A tyrosine on an accessible strand is the landmark of this site on D,D-heptose 1,7-bisphosphate phosphatase from Methanococcales. The structures here are computed, not measured, so read every effect on binding as a prediction.

Target: MSKTVFLDRDGVINKKLENDYVKSISEFEILEGVKIALQKLKELGYLLVVITNQQGIGKGIMSEKDLLKVHEHMLKELPEIDDIFYCPHLNGTCNCRKPENKMLYDAKEKLDIDFNKSWMIGDSKSDILCGKSVGCKTIMICDNLKQHFGDFMGKNLVECVEIIEKNR

Starting minibinder: MSSLSASELRRIIAELRRALRAYRRAVGFGGDDEGSGVYRVSRRDVAPALILLSLIDEAEKALAARQ

Predicted complex (target, then binder):
């Protein structure tokens, strides 16, 4: 069974667009330090699995083709990522949108993941609730560590890797 | 594409959509046509899905130009 780091995409790997969706490669900006952080996680023996809500598809604002192009680009730039699971649905119309944990269970089935040796990293409450619901350790990305919903908090993915190194 | 009739284009689009669904099932993409599932991407699987989606897009644009 494999140990894994589950990663939200927007706000963790790439810059989040306020009140909008990343719809093209030109709108997809990898955050500073992400590649180095992913490399360190691979060196520590983790699978790296992206878990992302992509409601823009269900809203008709972007197509699945648009998303696959962005994800093909992301995988070229960040080959450390082992797999990507996404929910394209409108909120309230499916059973797989985070904080629902279906994407985590589907990843576990496909990749033989041990949740108890695994982590969930995200920048929202829904990510943390999703990870906690399956028994993952959780890290919330937040800018000042005031109040958090995770087991730990970091300011960016680089800090999350440091937390994992100390607590694995 | 420019030589195909609207009825031929509709048939091609339907066939391409059936092929995409079959491909998704074969490679373990989640979800069904009714939006109840989990969708997946891996670097070994993304190119065939993009090719099919691009062909559908081309055919749909050609169909729209005839209407």
């Amino acid at each position: 069974m494999s140990k894994t780091v589950f990663l939200d995409r927007d706000g963790v790997i790439n810059k989040k667009l306020e009140n909008d969706y990343v719809k093209s490669i030109s709108e997809f900006e990898i955050l500073e330090g992400v590649k180095i952080a992913l490399q360190k996680l691979k060196e520590l023996g983790y699978l790296l699995v992206v878990i992302t809500n992509q409601q823009g598809i269900g809203k008709g604002i972007m197509s699945e083709k648009d998303l696959l192009k962005v994800h093909e680009h992301m995988l070229k730039e960040l080959p450390e990522i082992d797999d990507i699971f996404y929910c394209p649905h409108l909120n309230g119309t499916c059973n797989c949108r985070k904080p629902e944990n279906k994407m985590l269970y589907d990843a576990k089935e496909k990749l033989d993941i041990d949740f108890n040796k695994s982590w969930m990293i995200g920048d929202s409450k829904s990510d943390i609730l999703c990870g906690k619901s399956v028994g993952c350790k959780t890290i919330m990305i937040c800018d000042n560590l005031k109040q958090h919903f995770g087991d730990f908090m970091g300011k960016n993915l680089v800090e999350c890797v440091e937390i994992i190194e100390k607590n694995r | 594409m420019s030589s195909l009739s609207a009825s031929e284009l509709r048939r091609i689009i339907a066939e391409l959509r059936r092929a995409l669904r079959a491909y998704r099932r074969a490679v373990g993409f989640g979800g069904d046509d009714e939006g109840s599932g989990v969708y997946r991407v891996s670097r070994r699987d993304v190119a065939p899905a993009l090719i099919l989606l691009s062909l559908i897009d081309e055919a749909e644009k050609a169909l729209a130009a005839r209407q």

The binder pairs a short strand with the target's Ile84 and Tyr86, and lays its second helix along the target helix bearing Lys65, Leu68 and Glu72. Each variant changes the binder and is compared with the best design so far.

Problem: Is the variant with arginine 40 to histidine, valine 46 to leucine and leucine 50 to valine a weaker or stronger partner?

Solution: Weaker, the prediction suggests, with no reliable placement on the target. Histidine probably cannot maintain the binder strand's salt bridge to target Asp83, but both helix changes also alter residues facing target Leu68, so blame is uncertain.

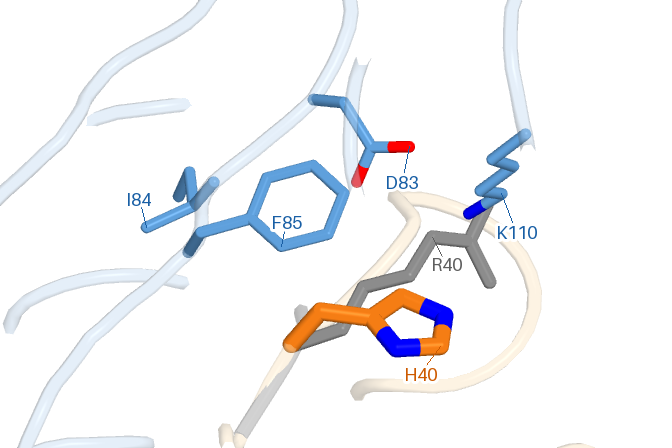
Arginine 40 to histidine near target Asp83 and Phe85, with the old side chain gray, the new orange and the target's residues blue. The close-ups each come from a single predicted structure, whose polar contacts are dashed; the discussion ignores those that don't recur across predictions.

Problem: What do arginine 24 to leucine, valine 38 to isoleucine and tyrosine 39 to asparagine do to affinity?

Solution: They lower predicted affinity and leave the pose uncertain. Leucine cannot form the first helix's salt bridge to target Glu64, and asparagine lacks the ring that lay against target Tyr86 and Pro88. Either loss, or the extra bulk at 38, could matter.

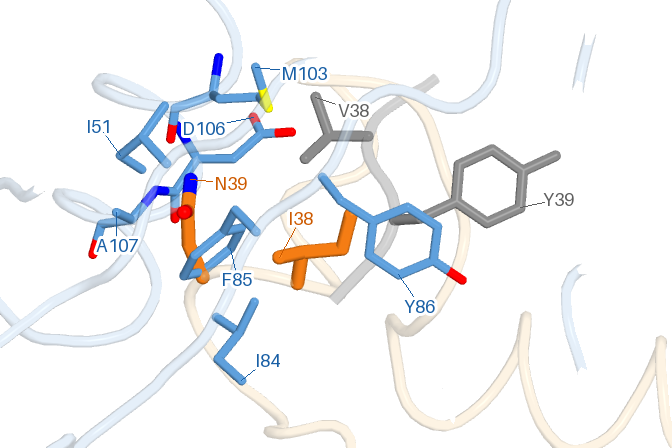
Valine 38 to isoleucine and tyrosine 39 to asparagine, laid onto the earlier pose near target Phe85 and Tyr86.

Problem: If serine 42 to methionine and leucine 53 to glutamine went in, would the complex be more or less stable?

Solution: About equally stable in the model, so neither is kept. Methionine rests against target Asp83, while glutamine gives up leucine's contact with target Glu64 and Lys65. The binder shifts, and its Arg24 trades target Glu64 for Glu72. Gains and losses may cancel.

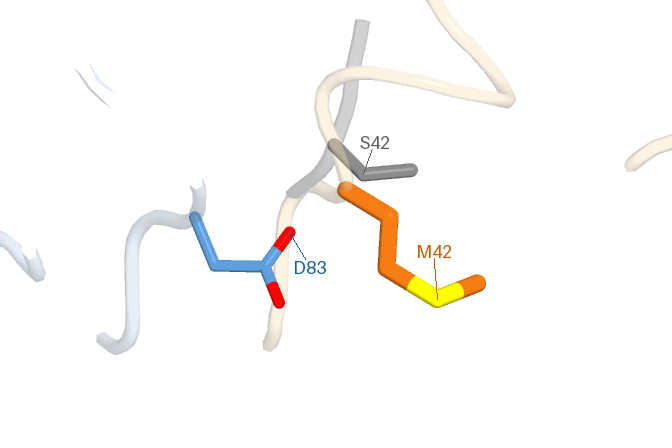
Serine 42 to methionine beside target Asp83.

Problem: Does leucine 50 to phenylalanine make a weaker or stronger partner?

Solution: Weaker, by prediction, and no dependable pose emerges. Leucine sat among target Lys65, Leu68, Lys69 and Glu72, where a rigid ring may be too bulky for the two helices to meet comfortably.

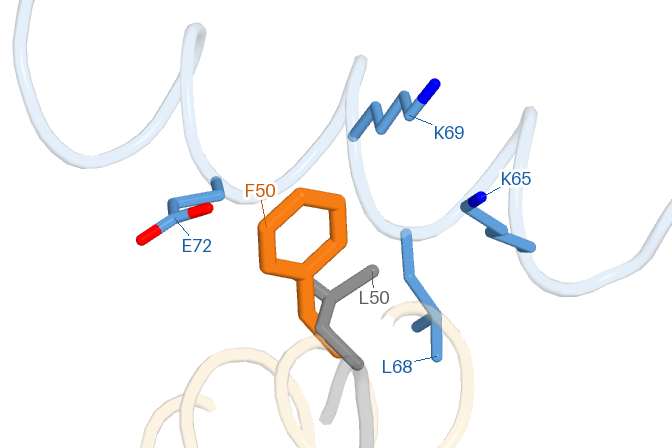
Leucine 50 to phenylalanine among target Lys65, Leu68, Lys69 and Glu72.

Problem: What does serine 42 to asparagine do to affinity?

Solution: It raises predicted affinity greatly and is carried forward. Serine, just past the binder's strand, only grazed target Leu75 and Asp83. Asparagine settles against Asp83, and the backbone of binder Gly37 gains a hydrogen bond to target His89. A small amide plausibly suits this acidic neighbor and steadies the strand's end.

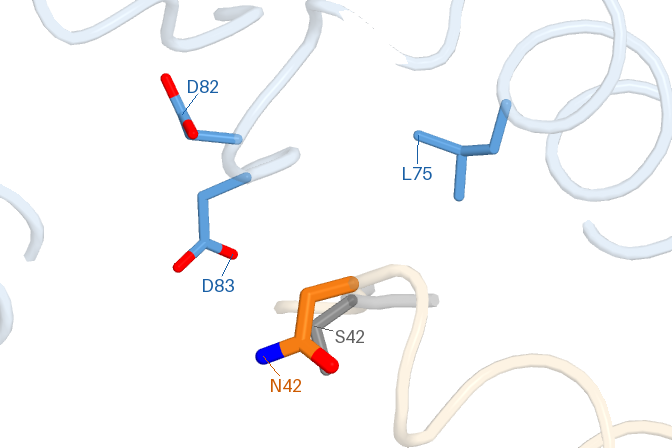
Serine 42 to asparagine near target Leu75, Asp82 and Asp83.

Problem: With glycine 31 to alanine, arginine 40 to glutamate and leucine 53 to isoleucine, is the complex more or less stable?

Solution: Much less stable in the prediction, with no settled pose. Glutamate puts a negative charge where arginine paired with target Asp83. Repulsion is a likely cause, though the loop and helix changes may contribute.

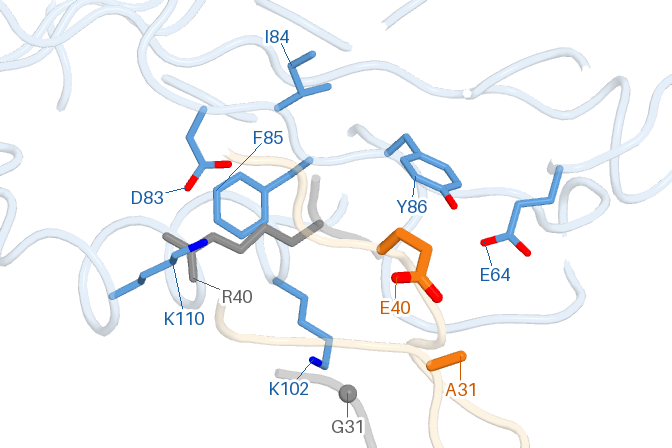
Arginine 40 to glutamate and glycine 31 to alanine, with target Asp83, Phe85 and Tyr86.

Problem: Is the variant with alanine 26 to proline and glycine 35 to aspartate a weaker or stronger partner?

Solution: Far weaker, the model suggests, and its placement is unclear. Ala26 had no lasting target contact and Gly35 only brushed target His89, so contacts explain little. Proline may disrupt the first helix, or aspartate may restrict the loop.

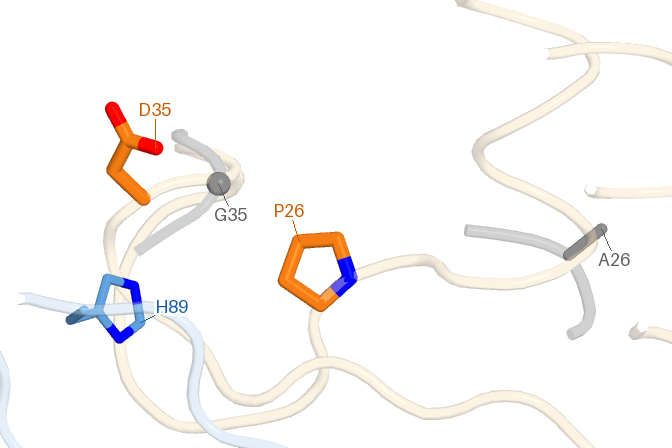
Glycine 35 to aspartate and alanine 26 to proline, with target His89.

Problem: What do tyrosine 39 to phenylalanine and arginine 40 to valine do to affinity?

Solution: They sharply lower predicted affinity, leaving no trustworthy pose. Phenylalanine retains the ring that met target Tyr86 and Pro88 but drops its hydroxyl. Valine removes the charge that paired with target Asp83, perhaps the greater loss.

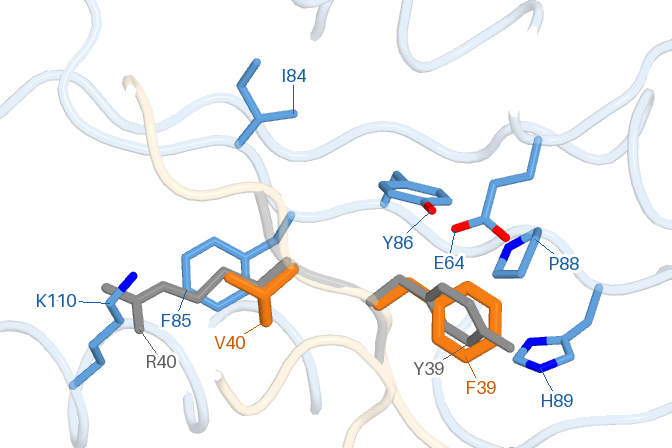
Tyrosine 39 to phenylalanine and arginine 40 to valine near target Phe85, Tyr86 and Pro88.

Problem: Would arginine 24 to glutamine and proline 48 to glutamate make the complex more or less stable?

Solution: Much less stable, as modeled, without a clear docking position. Neutral glutamine cannot make the salt bridge to target Glu64. Pro48 had no steady partner on the target, but might help shape the second helix.

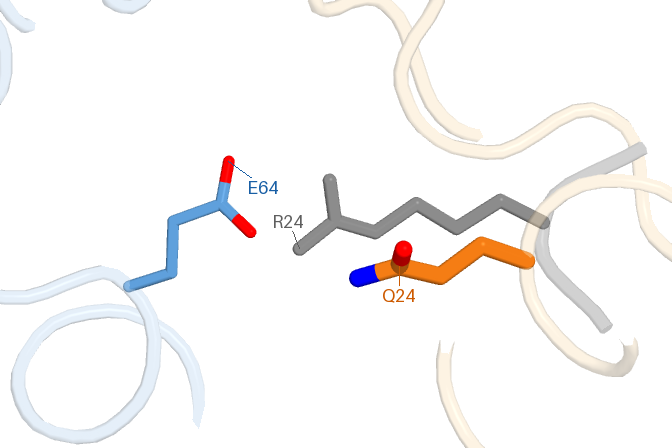
Arginine 24 to glutamine beside target Glu64.

Problem: Do glycine 30 to alanine, valine 38 to isoleucine and arginine 43 to phenylalanine make a weaker or stronger partner?

Solution: A far weaker one is predicted, with an unresolved pose. Binder Arg43 hydrogen-bonded to the backbone of target Pro79 and Ile81, which a phenyl ring cannot do. Isoleucine might also crowd valine's niche by target Phe85 and Met103.

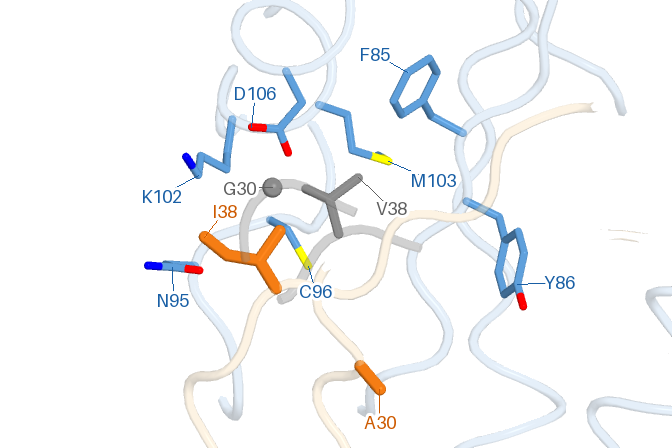
Valine 38 to isoleucine and glycine 30 to alanine, with target Phe85, Cys96 and Met103.

Problem: What do glycine 28 to asparagine, arginine 40 to glutamine and leucine 50 to phenylalanine do to affinity?

Solution: Predicted affinity falls steeply, and no pose is convincing. The variant removes the charge facing target Asp83 and repeats the ring that hurt on its own. The effect at Gly28, which skimmed target Lys110, cannot be separated.

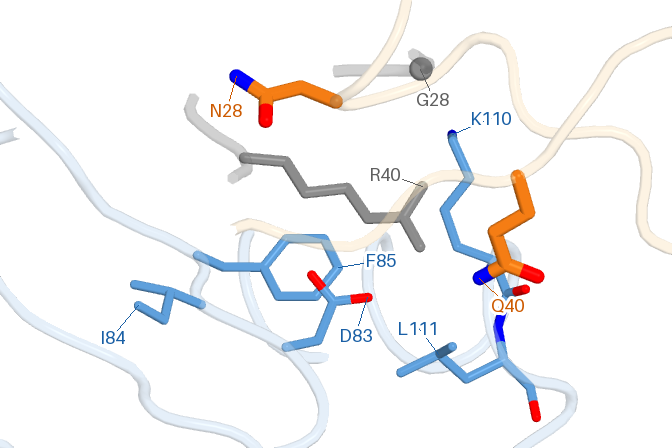
Arginine 40 to glutamine and glycine 28 to asparagine, laid onto the earlier pose near target Asp83 and Lys110.

Problem: If serine 36 to leucine, valine 41 to tryptophan and arginine 43 to methionine went in, would the complex be more or less stable?

Solution: Far less stable in the calculation, which finds no reliable arrangement. Binder Val41 tucked against target Leu68 and Ile84, where tryptophan could pry the paired strands apart. Methionine also lacks arginine's hydrogen-bond donors.

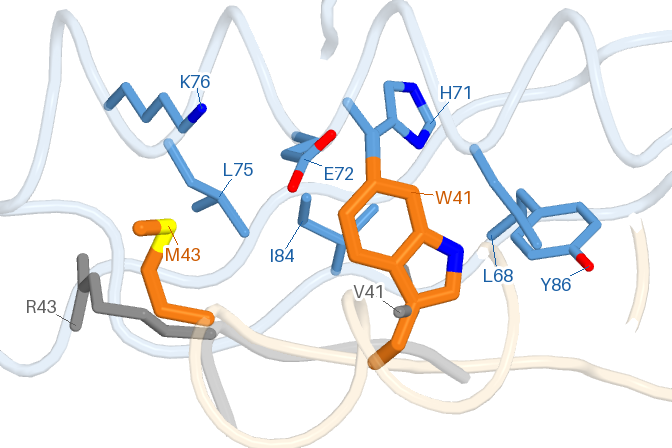
Valine 41 to tryptophan and arginine 43 to methionine near target Leu68, Leu75 and Ile84.

Problem: Is the variant with glycine 37 to glutamine, tyrosine 39 to glutamine and arginine 43 to tyrosine a weaker or stronger partner?

Solution: Much weaker, by prediction, and its position is uncertain. It replaces the flexible glycine bonded to target His89, the ring against target Tyr86 and the arginine reaching target Pro79. Any of these could be responsible.

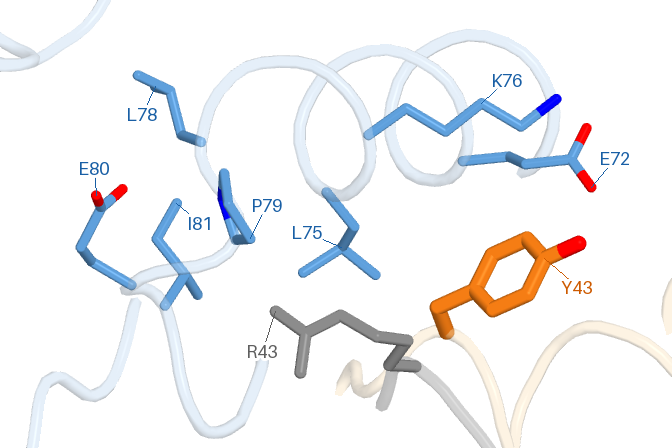
Arginine 43 to tyrosine, laid onto the earlier pose near target Leu75, Pro79 and Ile81.

Problem: What do arginine 24 to lysine, alanine 49 to leucine and leucine 50 to valine do to affinity?

Solution: They raise predicted affinity, and all are kept. Lysine preserves the salt bridge to target Glu64. Leucine presses on target Leu68, which alanine hardly reached, while valine retains Leu68 and Lys69. Redistributing hydrophobic bulk may improve the fit, though no single change can be credited. Valine 50 also appeared in the first variant, so its company seems to matter.

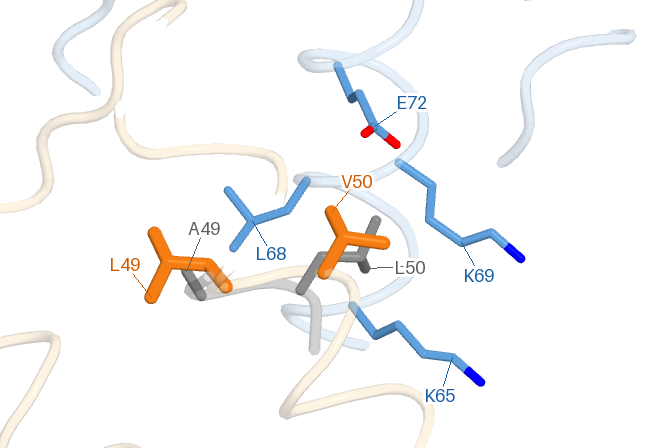
Leucine 50 to valine and alanine 49 to leucine beside target Leu68 and Lys69.

Problem: With valine 38 to proline and leucine 53 to alanine, is the complex more or less stable?

Solution: More stable in the model, and both carry forward. Valine lay against target Phe85 and Asp106; proline instead meets Cys96, Lys102 and Met103, perhaps stiffening the loop before the binder's strand. Alanine keeps target Lys65 but releases Glu64. Their separate contributions are unknown.

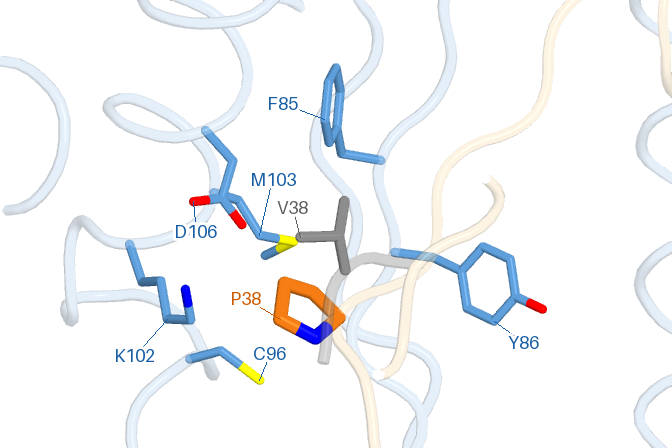
Valine 38 to proline near target Cys96, Lys102 and Met103.

Problem: Do lysine 24 to histidine, arginine 40 to isoleucine and valine 50 to isoleucine make a weaker or stronger partner?

Solution: A far weaker one, the prediction says. Histidine keeps a hydrogen bond to target Glu64 and Ile40 still touches target Phe85, but both salt bridges vanish. Since Ile50 contacts the same residues as valine, the lost charge pairs are the likelier explanation.

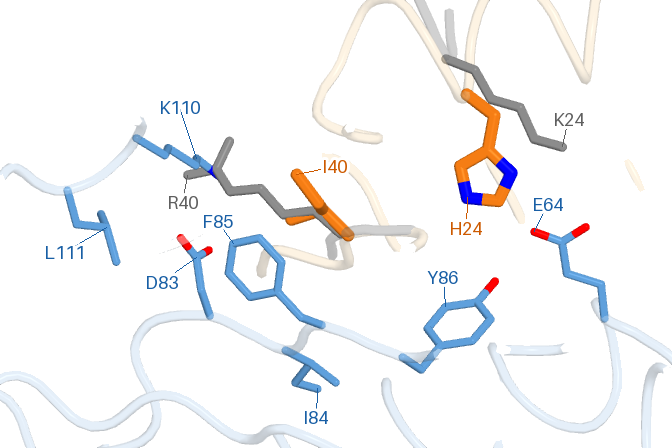
Arginine 40 to isoleucine and lysine 24 to histidine near target Glu64, Asp83 and Phe85.

Problem: What does valine 27 to aspartate do to affinity?

Solution: It lowers predicted affinity greatly. Valine had no steady target contact, and aspartate only grazes target Lys110, while binder Val41 slips from target Ile84 to Tyr86. These contacts hardly explain the drop; the charge may unsettle the binder's own fold.

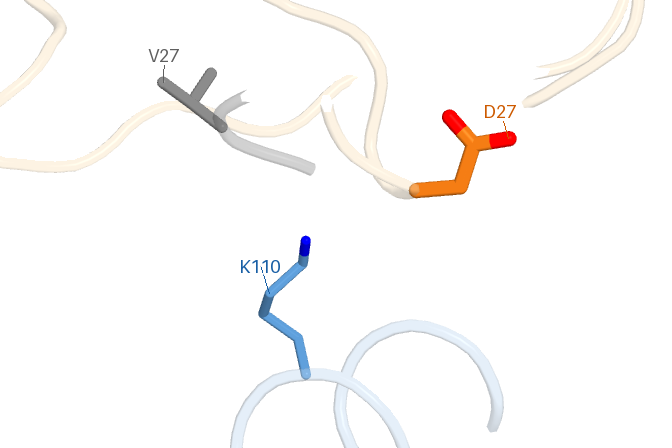
Valine 27 to aspartate near target Lys110, with the old binder laid onto the new pose.

Problem: Would phenylalanine 29 to tyrosine, serine 36 to glycine and arginine 43 to lysine make the complex more or less stable?

Solution: About equally stable, as computed, so none is kept. Tyrosine adds hydrogen bonds to target Glu64 and Tyr86, and glycine preserves the backbone bond to target His89. Lysine still bonds to target Pro79 but loses Ile81 and Leu75, possibly offsetting the gain.

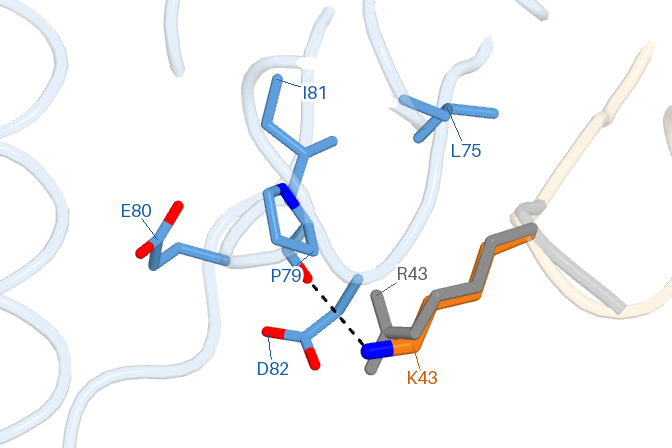
Arginine 43 to lysine near target Leu75, Pro79 and Ile81.

Problem: Does valine 50 to tyrosine make a weaker or stronger partner?

Solution: Far weaker, by prediction. Tyrosine keeps target Leu68, Lys69 and Glu72 and adds Lys65, yet touching more need not mean fitting better. As with phenylalanine, the ring is probably too bulky between these helices.

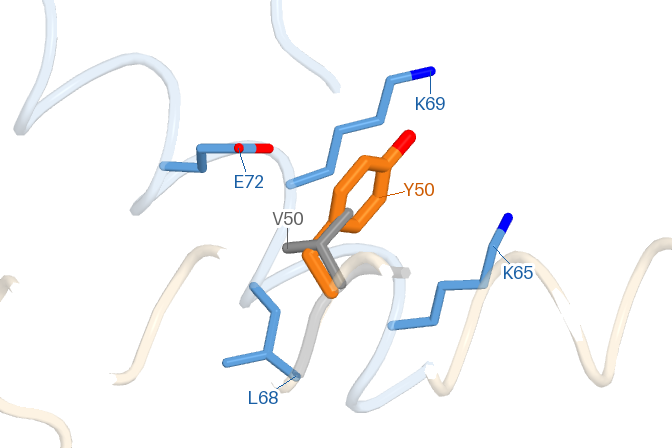
Valine 50 to tyrosine among target Lys65, Leu68, Lys69 and Glu72.

The best design overall carries Lys24, Pro38, Asn42, Leu49, Val50 and Ala53. It has a confidently modeled interface and is predicted to bind far better than the start.

Final design: MSSLSASELRRIIAELRRALRAYKRAVGFGGDDEGSGPYRVNRRDVAPLVILASLIDEAEKALAARQ

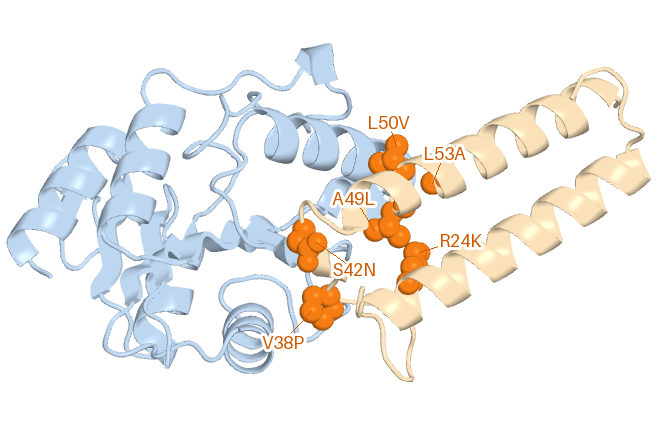
The final complex, target pale blue and binder pale orange, with side chains that differ from the start as orange spheres.

The predictions favor a binder strand paired with target Ile84 and Tyr86, carrying tyrosine at 39 and compact valine at 41. The clearest single gain is asparagine at 42, which hydrogen-bonds to target Asp83 in the final model. Evidence from combined changes supports positive side chains at binder 24 and 40, facing target Glu64 and Asp83, a long, basic hydrogen-bond donor at 43, and proline at 38.

Along the target helix, the models prefer modest aliphatic side chains: leucine at binder 49 and valine at 50 against target Leu68, and alanine at 53 against Lys65. They disfavor aromatic rings at 50, aspartate at 27, and sets of changes that remove the salt bridges to Glu64 or Asp83.